Client: The target is the bacterial ribonuclease VapC: MRYLLDANVLSEAVRPRPDSGVANWLVQHEAGAAISELTIGEFTKGAFFLPAGPKRKRILAWIADVEAVFDDRLLPLSREVLKTWGQLSGAHETQGRRWPVIDSLLAATALLHDLTIVTRNTADFPPEVRTFNPWKK

The starting minibinder is: QSSEDIVAAVVSLLRRAIAEIVKSGAGEDEALTSIFESLVPYVEPYGFSDDDRFELFMEFFVIVFRLNKERRR

Folding the sequences together gives this model.
Amino acid sequence: MRYLLDANVLSEAVRPRPDSGVANWLVQHEAGAAISELTIGEFTKGAFFLPAGPKRKRILAWIADVEAVFDDRLLPLSREVLKTWGQLSGAHETQGRRWPVIDSLLAATALLHDLTIVTRNTADFPPEVRTFNPWKK
Amino acid sequence: QSSEDIVAAVVSLLRRAIAEIVKSGAGEDEALTSIFESLVPYVEPYGFSDDDRFELFMEFFVIVFRLNKERRR
């Protein structure tokens, strides 16, 4: 297990015209990647921007498939993650540095499990965590 | 025209092609990458809508993820 996917990586891969760098990276490296329970929540939120109907149902089914295939690579938002997040955020906020809560929770998950975050927005994450951007330039 | 029928047919072909790649073993990642890179030009002449493309890519990546899960065992 080497990578933790930001939600924007899987979202990109299923867009109508996905970035080829992202898609190819996923084909080649997904087996060593984890996702957070936060990402399941973000996908569910996205599905509920649509009205009730067949399209929402299809996206919810896809989310369930993703949960099932990631299995033990679906990392919980655990007490240990939350304690790590508190330590990370507290130390930076005393120095006036803040990150969005979802990104800092993902960073805490990556630190706890010694993972590299795969994301489009590497600048959104604290310097303690390794990041990688698979988008083509 | 039923775009759902066309998408289902393409997904069926993808499942068979990927199953053959997994059965062969070597070079699986390169073969899967090649399938993905061919997918957009392959569907372009059929005039797939954004919804059809979304469906296709959702199915493709779930198939890839399932195969990788099976290989980890």

Consultant: All structures and binding effects here are computed estimates, untested by experiment.

Client: Does the E37N+V62H candidate bind more tightly or more loosely than the start?

Consultant: More loosely, by prediction. Binder E37 originally hydrogen-bonds to target N24, and V62 rests against target D65. The candidate cannot be placed reliably, so its contacts offer no explanation. The start remains the template.

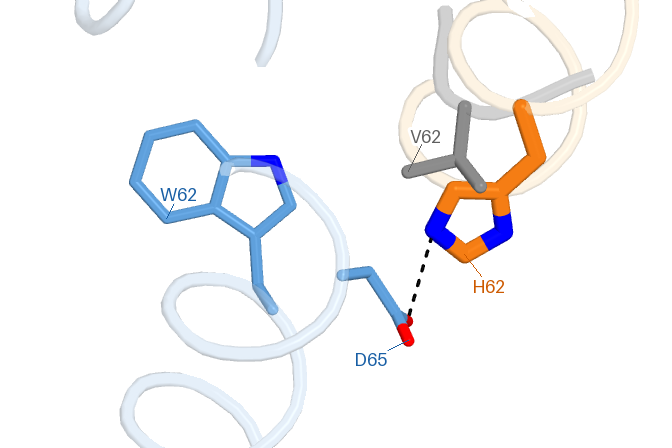
V62H is shown with the old side chain gray, the new one orange, and target W62 and D65 blue. These views use one predicted model apiece and draw its polar contacts as dashes; the description keeps to bonds found in a majority of the models.

Client: How does F54Q affect the thermodynamic favourability of binding?

Consultant: Predicted favourability goes up. Binder F54 lies against target V14 and I59, whereas glutamine hydrogen-bonds to the V14 backbone. Satisfying that polar backbone may outweigh the lost nonpolar contacts, including binder F57's with V14. F54Q enters the template.

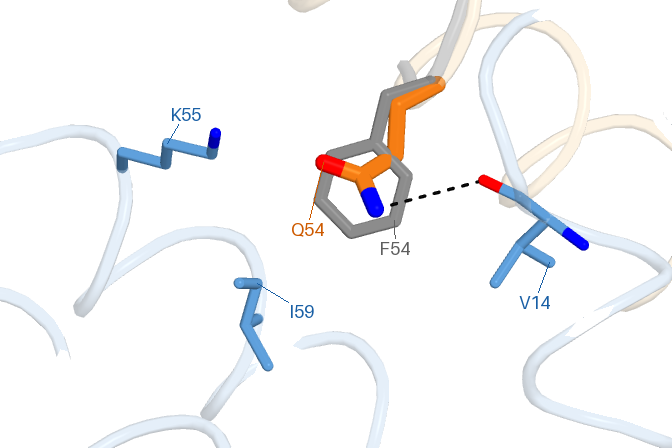
F54Q is shown with target V14, K55 and I59.

Client: How does T33M+V62I alter recognition of the target?

Consultant: Modelled recognition improves greatly. On binder helix 2, T33 touches only target N24, while methionine also reaches A23 and V27. On helix 3, isoleucine keeps valine's contact with target D65 and adds W62 and V66. Binder E37 loses its hydrogen bond, but broader hydrophobic coverage probably compensates. Neither substitution can be credited alone, and both carry forward.

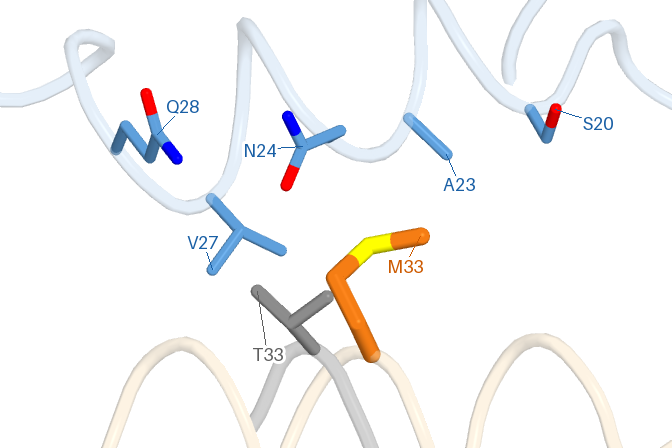
T33M appears beside target A23, N24 and V27.

Client: Does M58Q+I62H tighten or loosen binding?

Consultant: It is predicted to loosen it sharply. Glutamine keeps methionine's contacts with target V14 and W62 but loses R58, and histidine retains only target D65. Binder E55's salt bridge to R58 also goes. Polar side chains seem poorly suited to this largely hydrophobic patch.

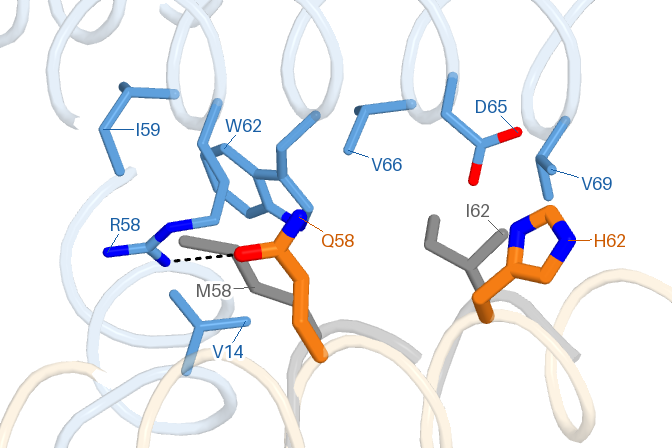
M58Q+I62H is drawn with target V14, R58, W62, D65 and V66.

Client: What happens to binding favourability with F61L+F65Y?

Consultant: The computed favourability falls steeply. Binder F61 sits against target A13, A23 and L26, and F65 against target L10, E30 and V69. Losing one ring or adding a hydroxyl to the other could spoil that fit, but no dependable arrangement emerges to show it.

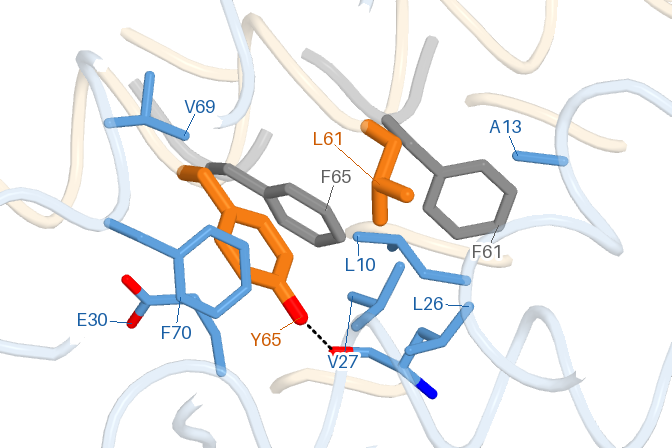
F61L+F65Y appears among target L10, A13, L26, E30 and V69.

Client: How does recognition respond to M33I+R53Q?

Consultant: It worsens greatly in the prediction. Isoleucine trades target A23 for Q28, perhaps lacking methionine's reach. Glutamine replaces a like-charge encounter with target R17 by a hydrogen bond to its backbone, which looks helpful, but binder Q54 loses its bond to target V14. The template stays.

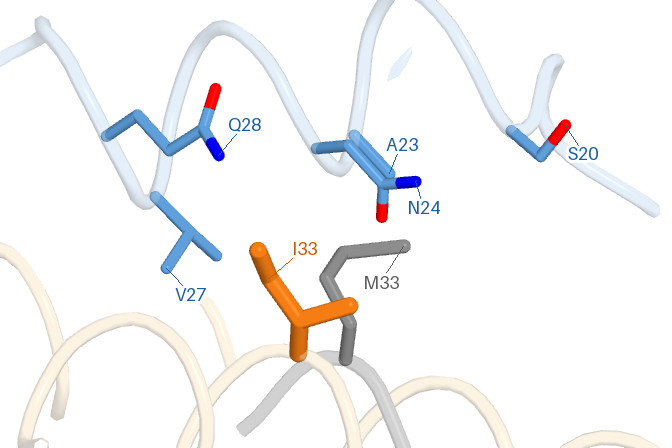
M33I is shown near target A23, N24, V27 and Q28.

Client: Is binding tighter or looser with M58E alone?

Consultant: Much looser, as modelled. Glutamate still touches target V14 and W62 and forms a salt bridge with R58. However, binder M33 loses target V27, and binder F36 loses target P18 and A23. Placing a charge among hydrophobic neighbours probably costs more than the bridge repays.

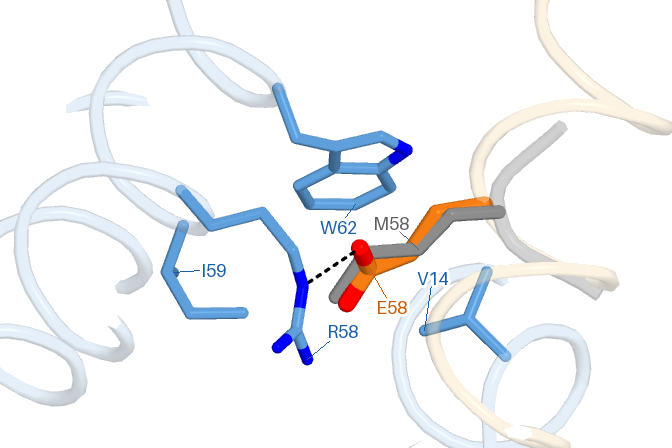
M58E is drawn beside target V14, R58, I59 and W62.

Client: How does D50H+F60Y affect favourability?

Consultant: It is expected to drop heavily. In the template, binder D50 meets target P16, while F60 only grazes target V27. The candidate has no trustworthy bound model, and those modest contacts leave the drop unexplained.

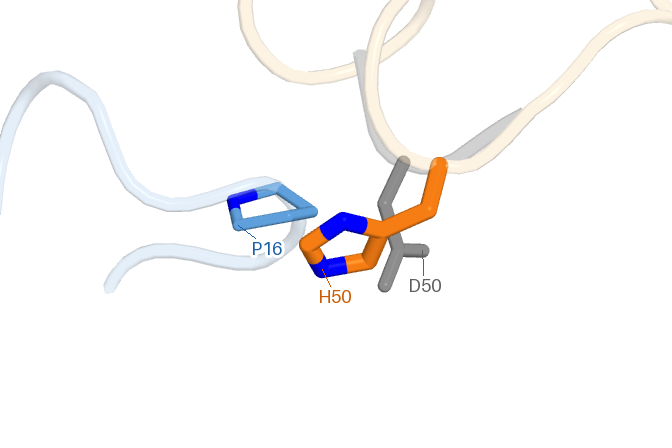
D50H appears with target P16.

Client: What does F36R+D50E do to recognition?

Consultant: Predicted recognition becomes much worse. Binder F36 covers target P18, S20 and A23, but arginine keeps only A23. E50 adds a salt bridge to target R17, while binder Q54's hydrogen bond disappears. The new charge pair seems a poor exchange for that bond and the ring's coverage.

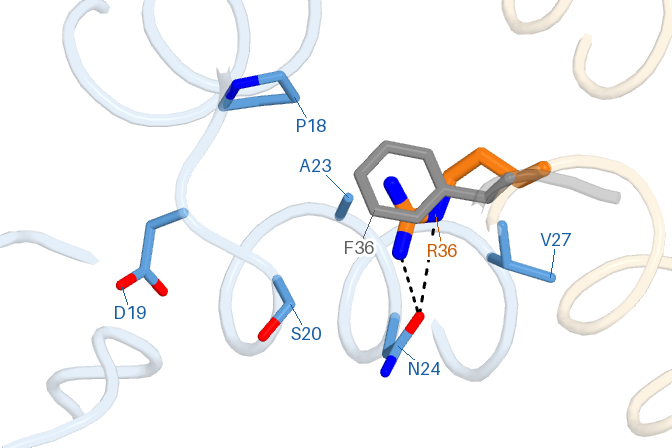
F36R is shown alongside target P18, S20 and A23.

Client: Does M58E+F61Y hold the target more tightly or more loosely?

Consultant: Far more loosely, by prediction, with no reliable placement. The pair brings charge toward target V14 and W62 and a hydroxyl toward target A13, A23 and L26. M58E is already damaging alone, so tyrosine's share is unknown.

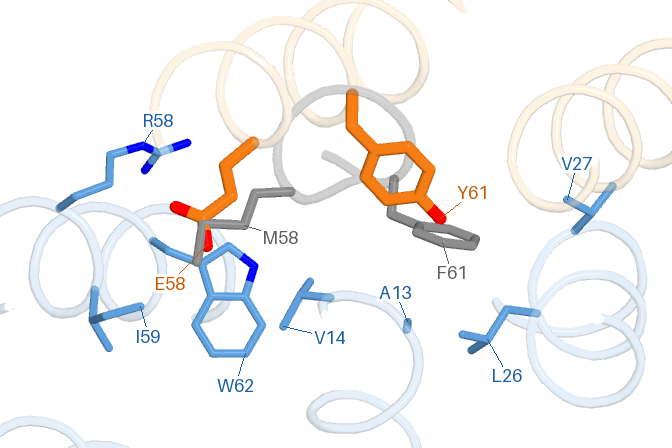
M58E+F61Y is overlaid on the earlier design's pose, with target A13, V14, L26 and W62.

Client: How does favourability change with D29K+N68L?

Consultant: Computed favourability rises. Lysine keeps aspartate's contacts with target V27 and Q28, and leucine settles against target E30, which asparagine only brushes. Binder R72 also gains a salt bridge to E30. A closer fit around that glutamate may help, though the substitutions' effects cannot be separated. Both join the template.

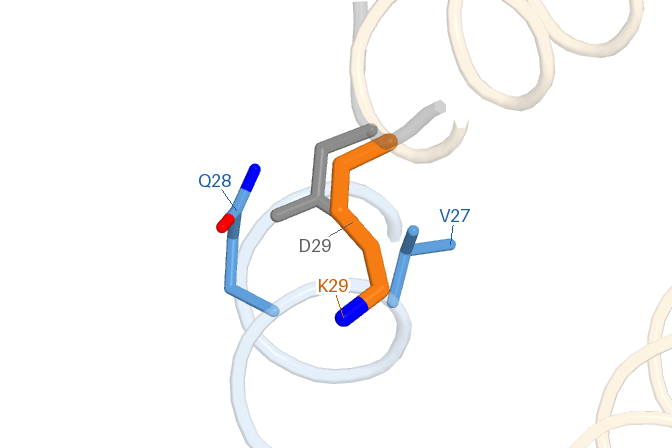
D29K is drawn with target V27 and Q28.

Client: How does R53Q+M58E alter recognition?

Consultant: It deteriorates sharply in the model. Q53 stays on target P16 without arginine's like charge near R17, and E58 keeps target V14 and W62. Binder L32, F36 and D50 each lose contact somewhere. Easing the repulsion apparently cannot rescue the glutamate.

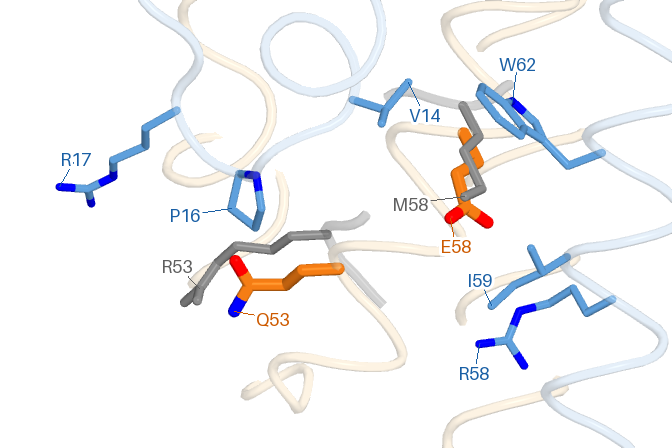
R53Q+M58E appears with target V14, P16, R17 and W62.

Client: Does S34D+M58E make binding tighter or looser?

Consultant: The prediction is much looser binding. Binder position 34 has no stable target contact either way. E58 gains a salt bridge to target R58 and a backbone hydrogen bond with W62, yet binder K29 and L32 come off target V27. Again, added polar bonds seem unable to replace methionine.

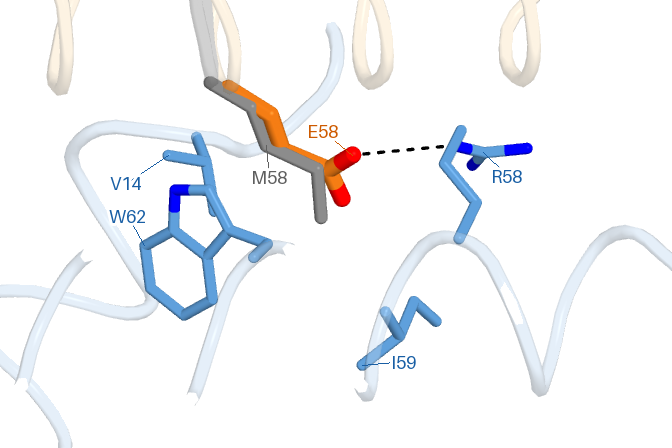
M58E is shown among target V14, R58, I59 and W62.

Client: How is favourability affected by M58F+R72L?

Consultant: Modelled favourability goes far down. Phenylalanine keeps target V14 and W62 and adds R58. Leucine escapes the like charge of target R73, but gives up the E30 salt bridge and scarcely reaches A31. Binder L68 also loses target E30. The cause could be those losses, the rigid ring, or both.

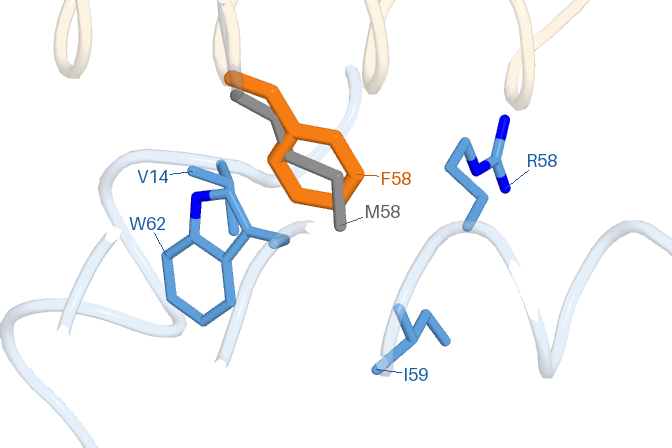
M58F is drawn near target V14, R58 and W62.

Client: Does K29R+L32M change recognition?

Consultant: Predicted recognition worsens. Both binder positions still touch target V27, and arginine keeps Q28 while adding a hydrogen bond to the V27 backbone. The contacts do not explain the decline.

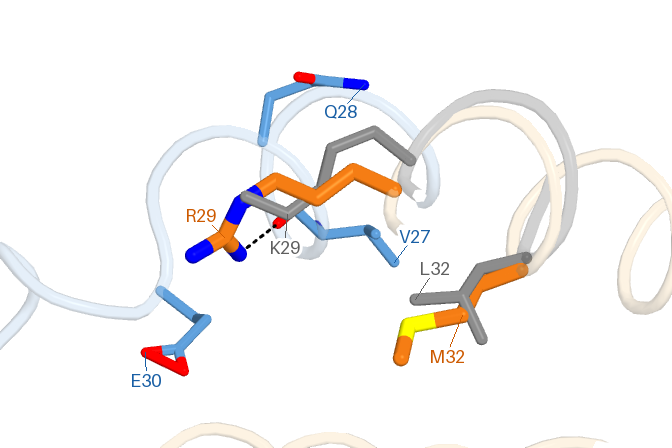
K29R+L32M appears beside target V27, Q28 and E30.

Client: Is the D50E+R53A candidate tighter or looser than the template?

Consultant: It is expected to be looser. Both positions keep target P16, and alanine removes the like charge near target R17, so the contacts reveal no clear cause.

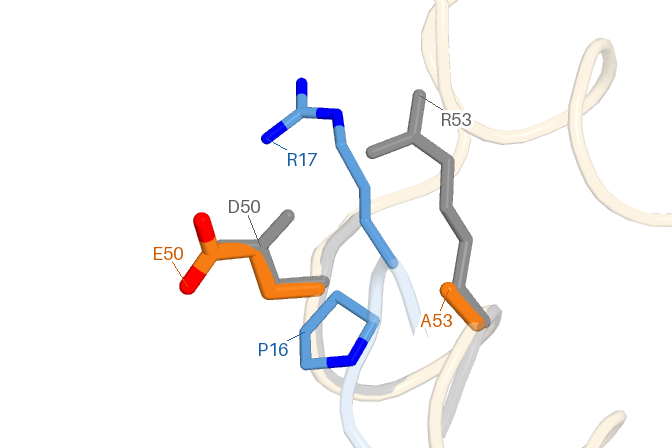
D50E+R53A is shown with target P16 and R17.

Client: What does D50S+Q54E do to favourability?

Consultant: Predicted favourability plunges, and the bound arrangement is uncertain. In the template, binder D50 touches target P16 and Q54 bonds to the backbone of target V14. Charged glutamate cannot donate a hydrogen bond as glutamine can, a plausible cause, though D50S may contribute.

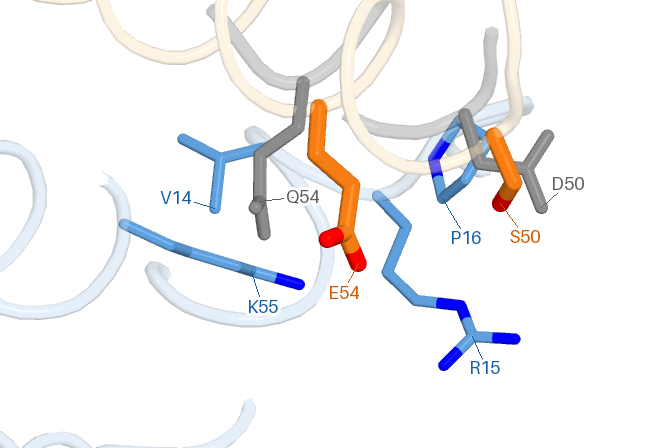
D50S+Q54E is drawn with target V14, R15, P16 and K55.

Client: Which design comes out best overall?

Consultant: The one carrying D29K+T33M+F54Q+V62I+N68L, predicted to bind far better than the start, with a confidently modelled interface: QSSEDIVAAVVSLLRRAIAEIVKSGAGEKEALMSIFESLVPYVEPYGFSDDDRQELFMEFFIIVFRLLKERRR

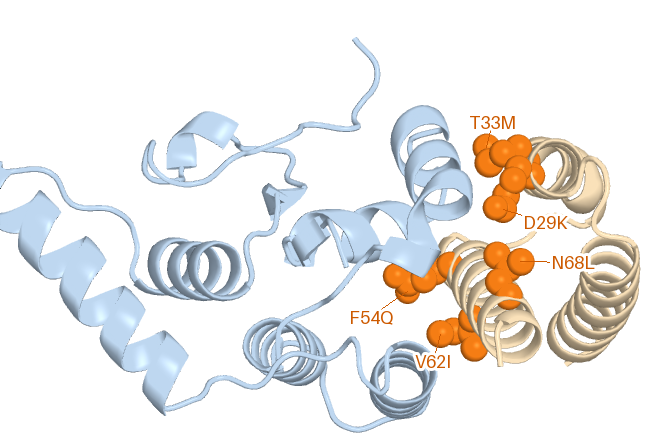
The final complex shows the target pale blue, the binder pale orange, and side chains changed from the start as orange spheres.

Client: What does this target want from a binder?

Consultant: The predictions favour broad hydrophobic coverage from two helices. On binder helix 2, a long, flexible M33 and an aromatic F36 cover the surface around target A23. On helix 3, M58 and I62 supply aliphatic contact with target V14, W62 and V66, while the rings of F61 and F65 meet target L10, A13, L26 and V69.

They also favour particular polar contacts: a neutral amide at binder 54 for the backbone of target V14, the only gain traced to a single substitution, and binder R72 pairing with target E30, which accompanies binder K29 and L68.

They argue most clearly against glutamate at binder 58. Less certainly, because those substitutions come in pairs, they discourage glutamine or phenylalanine there, histidine at 62, and replacing M33, F36, Q54, F61 or F65. An extra salt bridge is a poor reason to give up hydrophobic fit on this surface.